User: The target is a carboxypeptidase-like regulatory domain-containing protein from an unclassified Empedobacter.

Target sequence: MNKKLYSLKKIFFLTALFGGTFLFAQTKVTGTVEDVNGPIDQATVNVKGTNITTTTDADGLYQLTLEPGKYEIIVSKIGEPTTTQTINVLDENEISLDFFLQSIRILILAKSF

Starting antibody Fv, numbered sequentially along each chain: VH: QVQLKESGPGLVAPSQSLSITCTVSGFSLTKYKVNWVRQPPGKGLEWLGMIYYNGSAKYNSALKSRLSISKDNSKSQVFLKMNSLHTDDTARYYCARVEESSMHYWGQGTTLTVSS VL: DIQMTQSPASLSASVGETVTITCRASGNINNNLAWYQQKQGKSPQLLVYYADKLRDGVPSRFSGSGSGTQYSLKINSLQPEDFGSYYCQHHYIFPFTFGGGTKLEIK

Folding the sequences together gives this model.
Amino acid sequence: MNKKLYSLKKIFFLTALFGGTFLFAQTKVTGTVEDVNGPIDQATVNVKGTNITTTTDADGLYQLTLEPGKYEIIVSKIGEPTTTQTINVLDENEISLDFFLQSIRILILAKSF
Amino acid sequence: QVQLKESGPGLVAPSQSLSITCTVSGFSLTKYKVNWVRQPPGKGLEWLGMIYYNGSAKYNSALKSRLSISKDNSKSQVFLKMNSLHTDDTARYYCARVEESSMHYWGQGTTLTVSS
Amino acid sequence: DIQMTQSPASLSASVGETVTITCRASGNINNNLAWYQQKQGKSPQLLVYYADKLRDGVPSRFSGSGSGTQYSLKINSLQPEDFGSYYCQHHYIFPFTFGGGTKLEIK
């Protein structure tokens, strides 16, 4: 426990001595959530395994802010299957990631043919 | 009917600015995203950028410093502006309506020639 | 940026043959890929979106497949009207780059 804390302080101290600060870049992840009827208001956009979440607005737009890493982004709306996409955030200023939800009504129609 | 039609100056001198207008009919720009794509003579397609429902835009990073995309919802028009033109900007310019993240409807395109 | 490598650059085939055009992404695009056809002097037209979904009105002899970084467009029983250029494009993260294109010529 103390070794981990000491190691973190040592890393921070060395960064300060070189006159630089290491800031983790935060990437804006934006996009739209749509289905066959157009933009979806109030869809939930969640980062799997975290409490990072947002909802879409009336134009179907959402925004998340993420640090570098690999993420699974889950979009859900009541009564529809979830849609998941993965992203690998490096050091981009912004990533655009759009979602298209397939409704249960479309799946039922497809089975009828 | 969904229609998109590009109009522009046709011929422009190097170092000048380009303005191309995409006039749409049969749909509202508040409900659909629009892409801009160009194609130099005898070459492939190049994505230039996209405008969202709310008027924000995303750009091809290679051209971002020279590009501006805007719209006027009440006039049903999307605008592509490009500064500091080079002869390499000679191309056919298209606007297209985005549905399901793909370009389901395209304009006929308009040709820009950049020449002295 | 994700680069799209399309092959072959050109292809000659006879009516009735089956052809396959491939597109490789430099990173995973999670089936966020579209195929466009462009006939000489015309605007591009969407054939396939989300890798394998056929746009309404496109003949069923066209099909898309693939996952991850490797995608294909297949044309069964090639018809005279199928000649022209074909482009893939990803629509995953910006910028939405196109492949270099494949010119399909009918023998």

Reply: Every structure and binding outcome here is predicted from a modelled interface, not measured.

User: Heavy Lys31 in CDR-H1 grazes target Pro39. Does Lys31→Arg give better affinity than the starting design has?

Reply: No, predicted affinity is about equal, so the start remains the running best. Arg rests against target Asn37 and Pro39 and hydrogen-bonds to the Asn37 backbone, but these loop contacts bring no clear benefit.

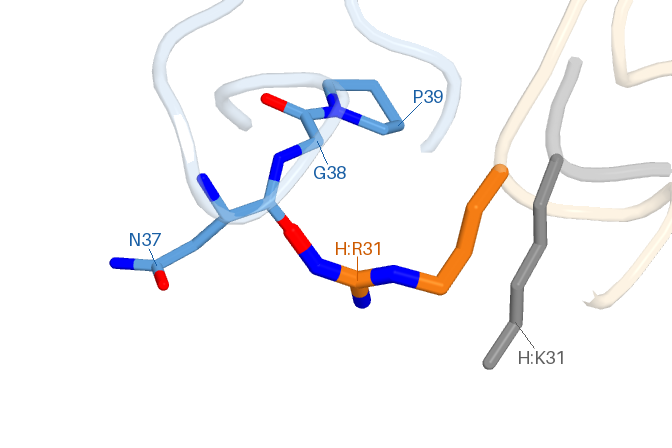
Heavy Lys31→Arg beside target Asn37, Gly38 and Pro39, with the old side chain gray, the new one orange and target residues blue. Each close-up shows one of several predicted models, with close polar atoms joined by dashes; only those that persist from model to model count as bonds in the text.

User: Heavy Lys33 hydrogen-bonds to target Thr32 and forms a salt bridge with Asp98, while light Tyr92 lies against target Ile87 and Leu97. Does heavy Lys33→Tyr + light Tyr92→Ser gain or lose affinity?

Reply: It loses a great deal of predicted affinity, and no reliable binding arrangement emerges. Removing either the positive charge or the light-chain ring could be responsible.

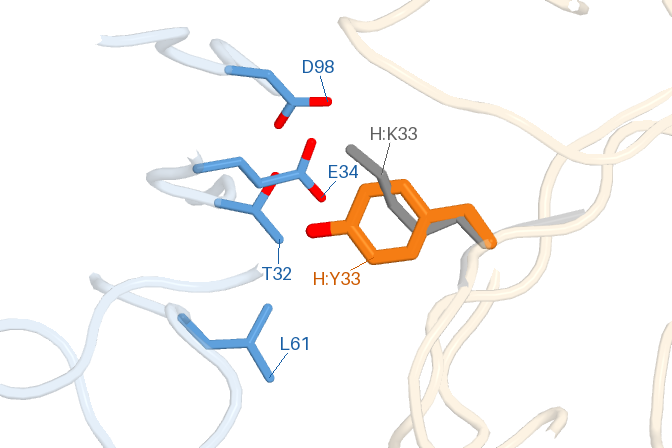
Heavy Lys33→Tyr, laid onto the earlier design's pose, near target Thr32, Glu34 and Asp98.

User: Heavy Glu100 in CDR-H3 leans on target Phe100. Is complex formation favoured or disfavoured by Glu100→Gln?

Reply: Neither, by prediction, and the substitution is not kept. Gln has nearly the same shape and makes the same contact.

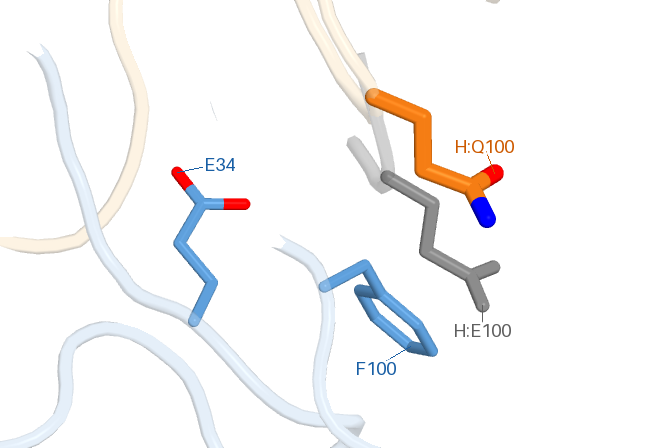
Heavy Glu100→Gln with target Glu34 and Phe100.

User: Heavy Tyr52 in CDR-H2 sits against target Thr32. What happens to affinity with Tyr52→Thr?

Reply: Predicted affinity falls, and the binder's placement becomes uncertain. Threonine is probably too short to fill the space the ring occupies.

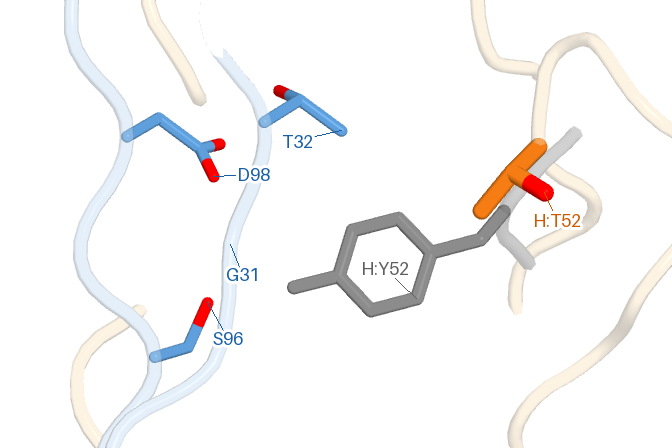
Heavy Tyr52→Thr near target Thr32, Ser96 and Asp98.

User: Heavy Tyr53 contacts target Thr32, Pro39 and Asp59 and hydrogen-bonds to Glu34. Light Ile93 touches target Ile95. Does heavy Tyr53→Phe + light Ile93→Met make the binder stick better?

Reply: Yes, predicted binding improves, making this the running best. Phe gives up the hydrogen bond and the Asp59 contact but nestles against target Thr32, Glu34 and Pro39. Met keeps target Ile95 and also reaches Glu92. The hydroxyl looks dispensable and the longer, flexible Met may fit better, but neither can be credited alone.

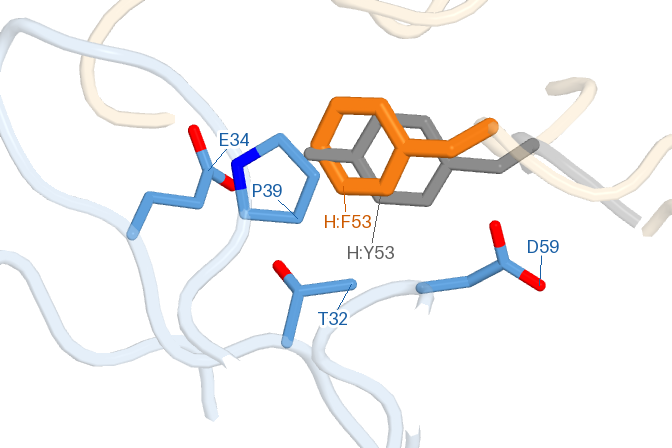
Heavy Tyr53→Phe among target Thr32, Glu34, Pro39 and Asp59.

User: In the next round, heavy Thr30 only brushes target Pro39. Does Thr30→Ser give better affinity than the running best has?

Reply: No, computed affinity is about equal, so Thr stays. Ser is just as peripheral, suggesting that the methyl group contributes little.

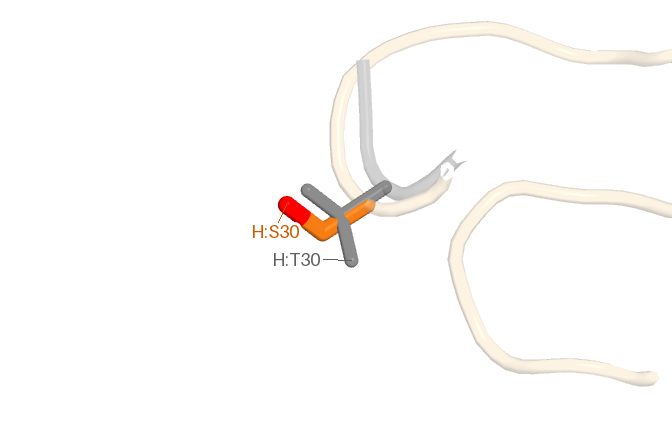
Heavy Thr30→Ser, with no target residue close enough to be drawn.

User: Heavy Tyr52 now touches target Thr32 and Leu61. Does the Tyr52→Phe variant gain or lose affinity?

Reply: Neither; predicted affinity is essentially unchanged, and Tyr stays. Phe keeps both contacts. Given the loss with Thr, the ring seems to matter more than the hydroxyl.

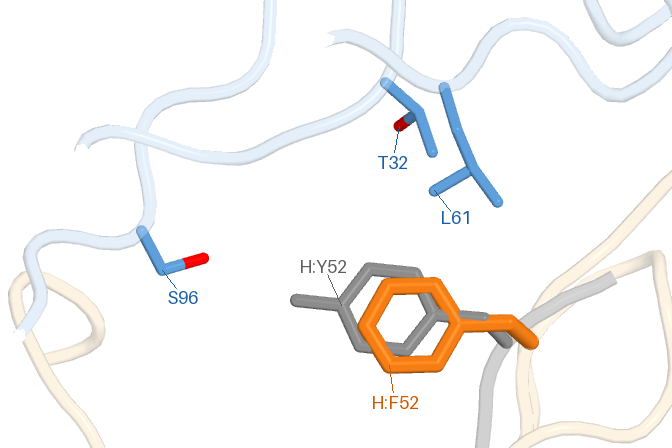
Heavy Tyr52→Phe with target Thr32, Leu61 and Ser96.

User: In CDR-L3, light Tyr92 rests on target Ile87 and makes a backbone-to-backbone hydrogen bond with target Ser96, which light Phe96 also touches. Is complex formation favoured or disfavoured by light Tyr92→Leu + Phe96→Val?

Reply: Disfavoured in the prediction. Leu keeps the backbone bond but trades target Ile87 for Ile95, Val makes no lasting contact, and light Phe94 loses touch with target Glu94. The smaller side chains probably cover these strands less well, though their separate effects are unknown.

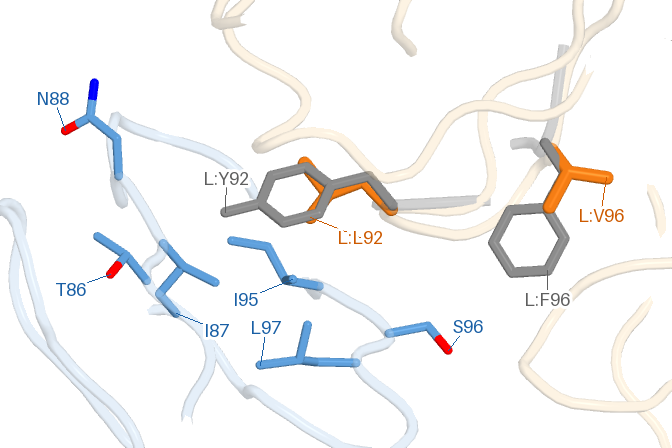
Light Tyr92→Leu + Phe96→Val near target Ile87, Ile95, Ser96 and Leu97.

User: Heavy Phe53 lies against target Thr32, Glu34 and Pro39, and light Phe96 against target Ser96. What happens to affinity with heavy Phe53→Gln + light Phe96→Leu?

Reply: Predicted affinity falls sharply, leaving no dependable model of the complex. Each chain loses an aromatic face, and either loss might undermine the fit.

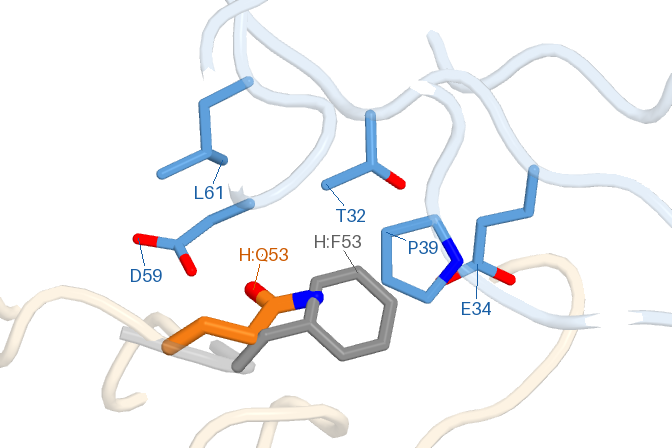
Heavy Phe53→Gln near target Thr32, Glu34 and Pro39.

User: Light Tyr92 meets target Ile87 and the Ser96 backbone, while light Phe94 touches target Glu94 and Ser96. Does light Tyr92→Glu + Phe94→Tyr make the binder stick better?

Reply: No, predicted binding is far worse, and the new contacts cannot be trusted. A negative charge plausibly suits this hydrophobic patch with acidic neighbours poorly, but the added hydroxyl could also interfere.

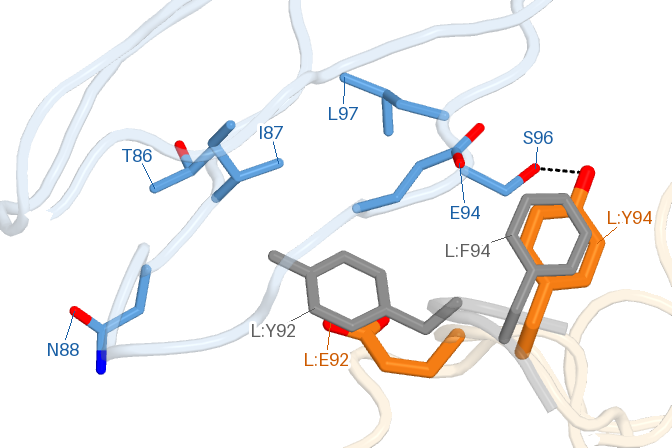
Light Tyr92→Glu + Phe94→Tyr near target Ile87, Glu94, Ser96 and Leu97.

User: Heavy Ser101 makes slight contact with target Asp98. Does Ser101→Pro give better affinity than the running best has?

Reply: No, predicted affinity is much poorer, with no convincing placement on the target. Proline removes both the hydroxyl and the backbone NH, and its rigidity may distort CDR-H3.

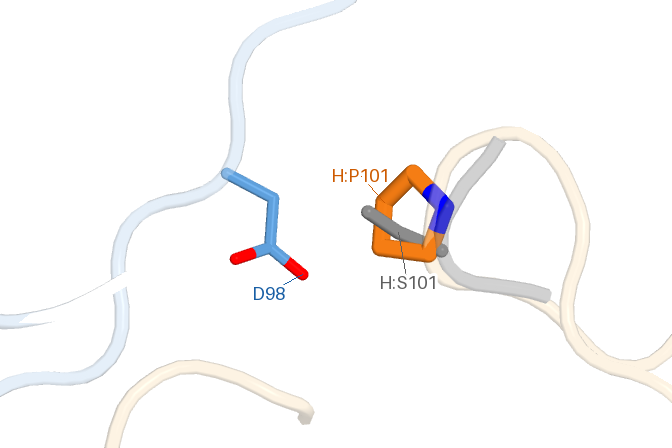
Heavy Ser101→Pro beside target Asp98.

User: Heavy Glu100 still leans on target Phe100. On the current running best, does Glu100→Gln gain or lose affinity?

Reply: It gains predicted affinity and becomes the running best. Gln keeps the same contact. Shedding a negative charge near an acidic surface may help, but the substitution made no clear difference on the starting design, and the contacts do not explain the discrepancy.

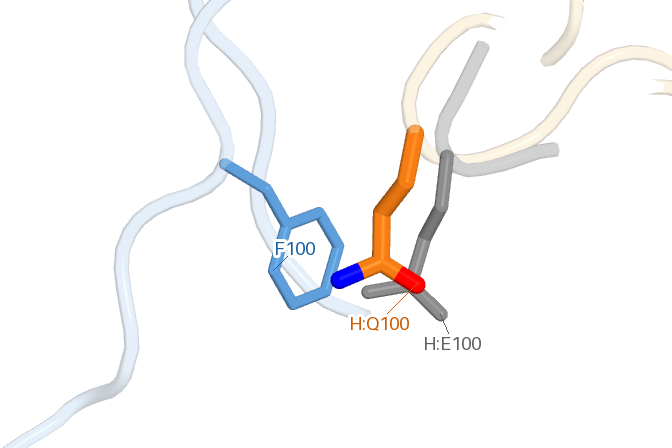
Heavy Glu100→Gln against target Phe100.

User: Heavy Lys33 now forms salt bridges with target Glu34 and Asp98 and hydrogen-bonds to Thr32. Heavy Gln100 touches target Phe100. Is complex formation favoured or disfavoured by heavy Lys33→Tyr + Gln100→Val?

Reply: Strongly disfavoured in the prediction, with no settled binding geometry. Both rounds containing Lys33→Tyr go badly, which points to the lost salt bridges, although that substitution never appears alone.

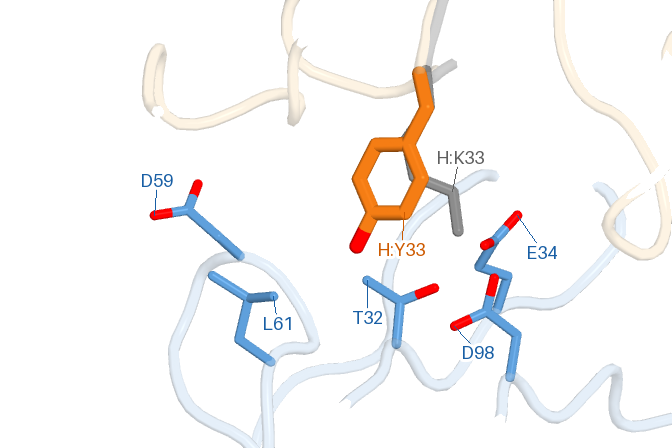
Heavy Lys33→Tyr, laid onto the earlier design's pose, near target Thr32, Glu34 and Asp98.

User: Heavy Lys31 skims target Asn37, Gly38 and Pro39. What happens to affinity with Lys31→Trp?

Reply: Predicted affinity falls, even though Trp presses against target Asn37 and Gly38. Since Arg is tolerated, this loop may prefer a flexible, positive neighbour to a rigid ring.

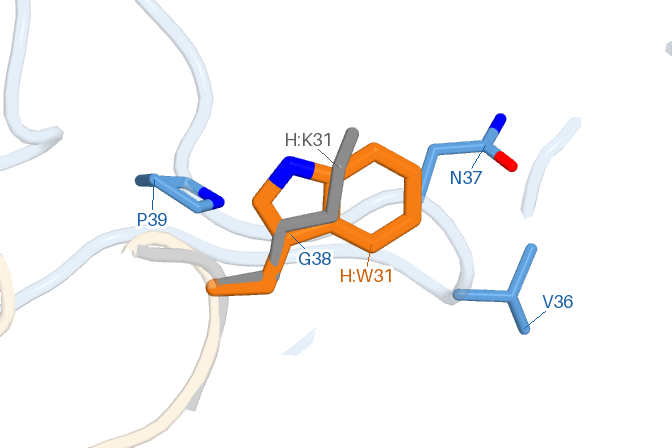
Heavy Lys31→Trp beside target Val36, Asn37, Gly38 and Pro39.

User: Light Asn32 in CDR-L1 now has only marginal contact with target Gln85 and Leu97. Does Asn32→Gln make the binder stick better?

Reply: Yes, predicted binding improves, and this becomes the running best. Gln hydrogen-bonds to the backbone of target Ser96, probably because its extra methylene brings the amide within reach. Light Tyr92 also gains a hydrogen bond to target Glu92.

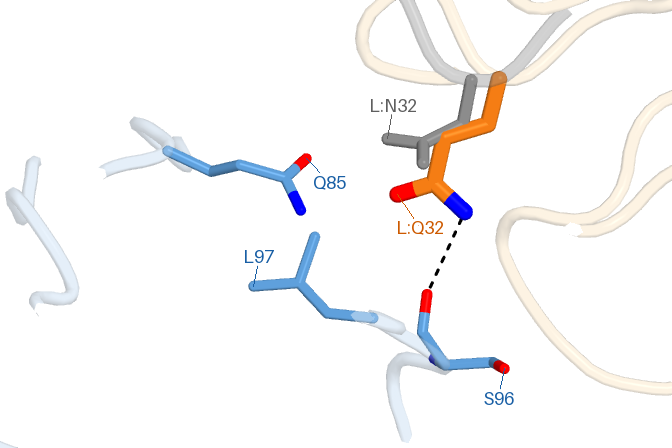
Light Asn32→Gln with target Gln85, Ser96 and Leu97.

User: Which design is best overall, and what does this target want from a binder?

Reply: The best carries heavy Tyr53→Phe + Glu100→Gln and light Asn32→Gln + Ile93→Met. It is predicted to bind far better than the start, with a confidently modelled interface.

Final sequence: VH: QVQLKESGPGLVAPSQSLSITCTVSGFSLTKYKVNWVRQPPGKGLEWLGMIYFNGSAKYNSALKSRLSISKDNSKSQVFLKMNSLHTDDTARYYCARVEQSSMHYWGQGTTLTVSS VL: DIQMTQSPASLSASVGETVTITCRASGNINNQLAWYQQKQGKSPQLLVYYADKLRDGVPSRFSGSGSGTQYSLKINSLQPEDFGSYYCQHHYMFPFTFGGGTKLEIK

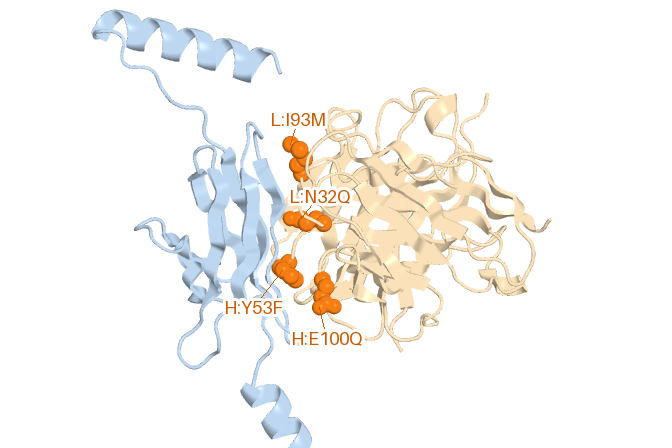
The whole final complex, with the target pale blue, the binder pale orange and side chains that differ from the start as orange spheres.

On the heavy chain, the predictions favour positive charges facing the target's acids: Lys33 between target Glu34 and Asp98, and Lys58, never varied, opposite target Glu94. They favour aromatic rings at heavy 52 and 53 over target Thr32, Pro39 and Leu61, with no need for hydroxyls. Heavy Ser101 ends up hydrogen-bonded to target Asp98, and neutral Gln at heavy 100 does at least as well as Glu against target Phe100.

On the light chain, they favour Gln32 reaching the backbone of target Ser96, aromatics at 92, 94 and 96 along that same strand, and possibly Met93 against target Glu92. The evidence for these CDR-L3 preferences comes only from paired substitutions.

Conservative changes at heavy 30 and 31 offer little. The predictions argue against Trp at heavy 31, Thr at heavy 52 and Pro at heavy 101 and, less certainly, against removing the charge at heavy 33 or replacing the other interface rings with smaller or charged side chains.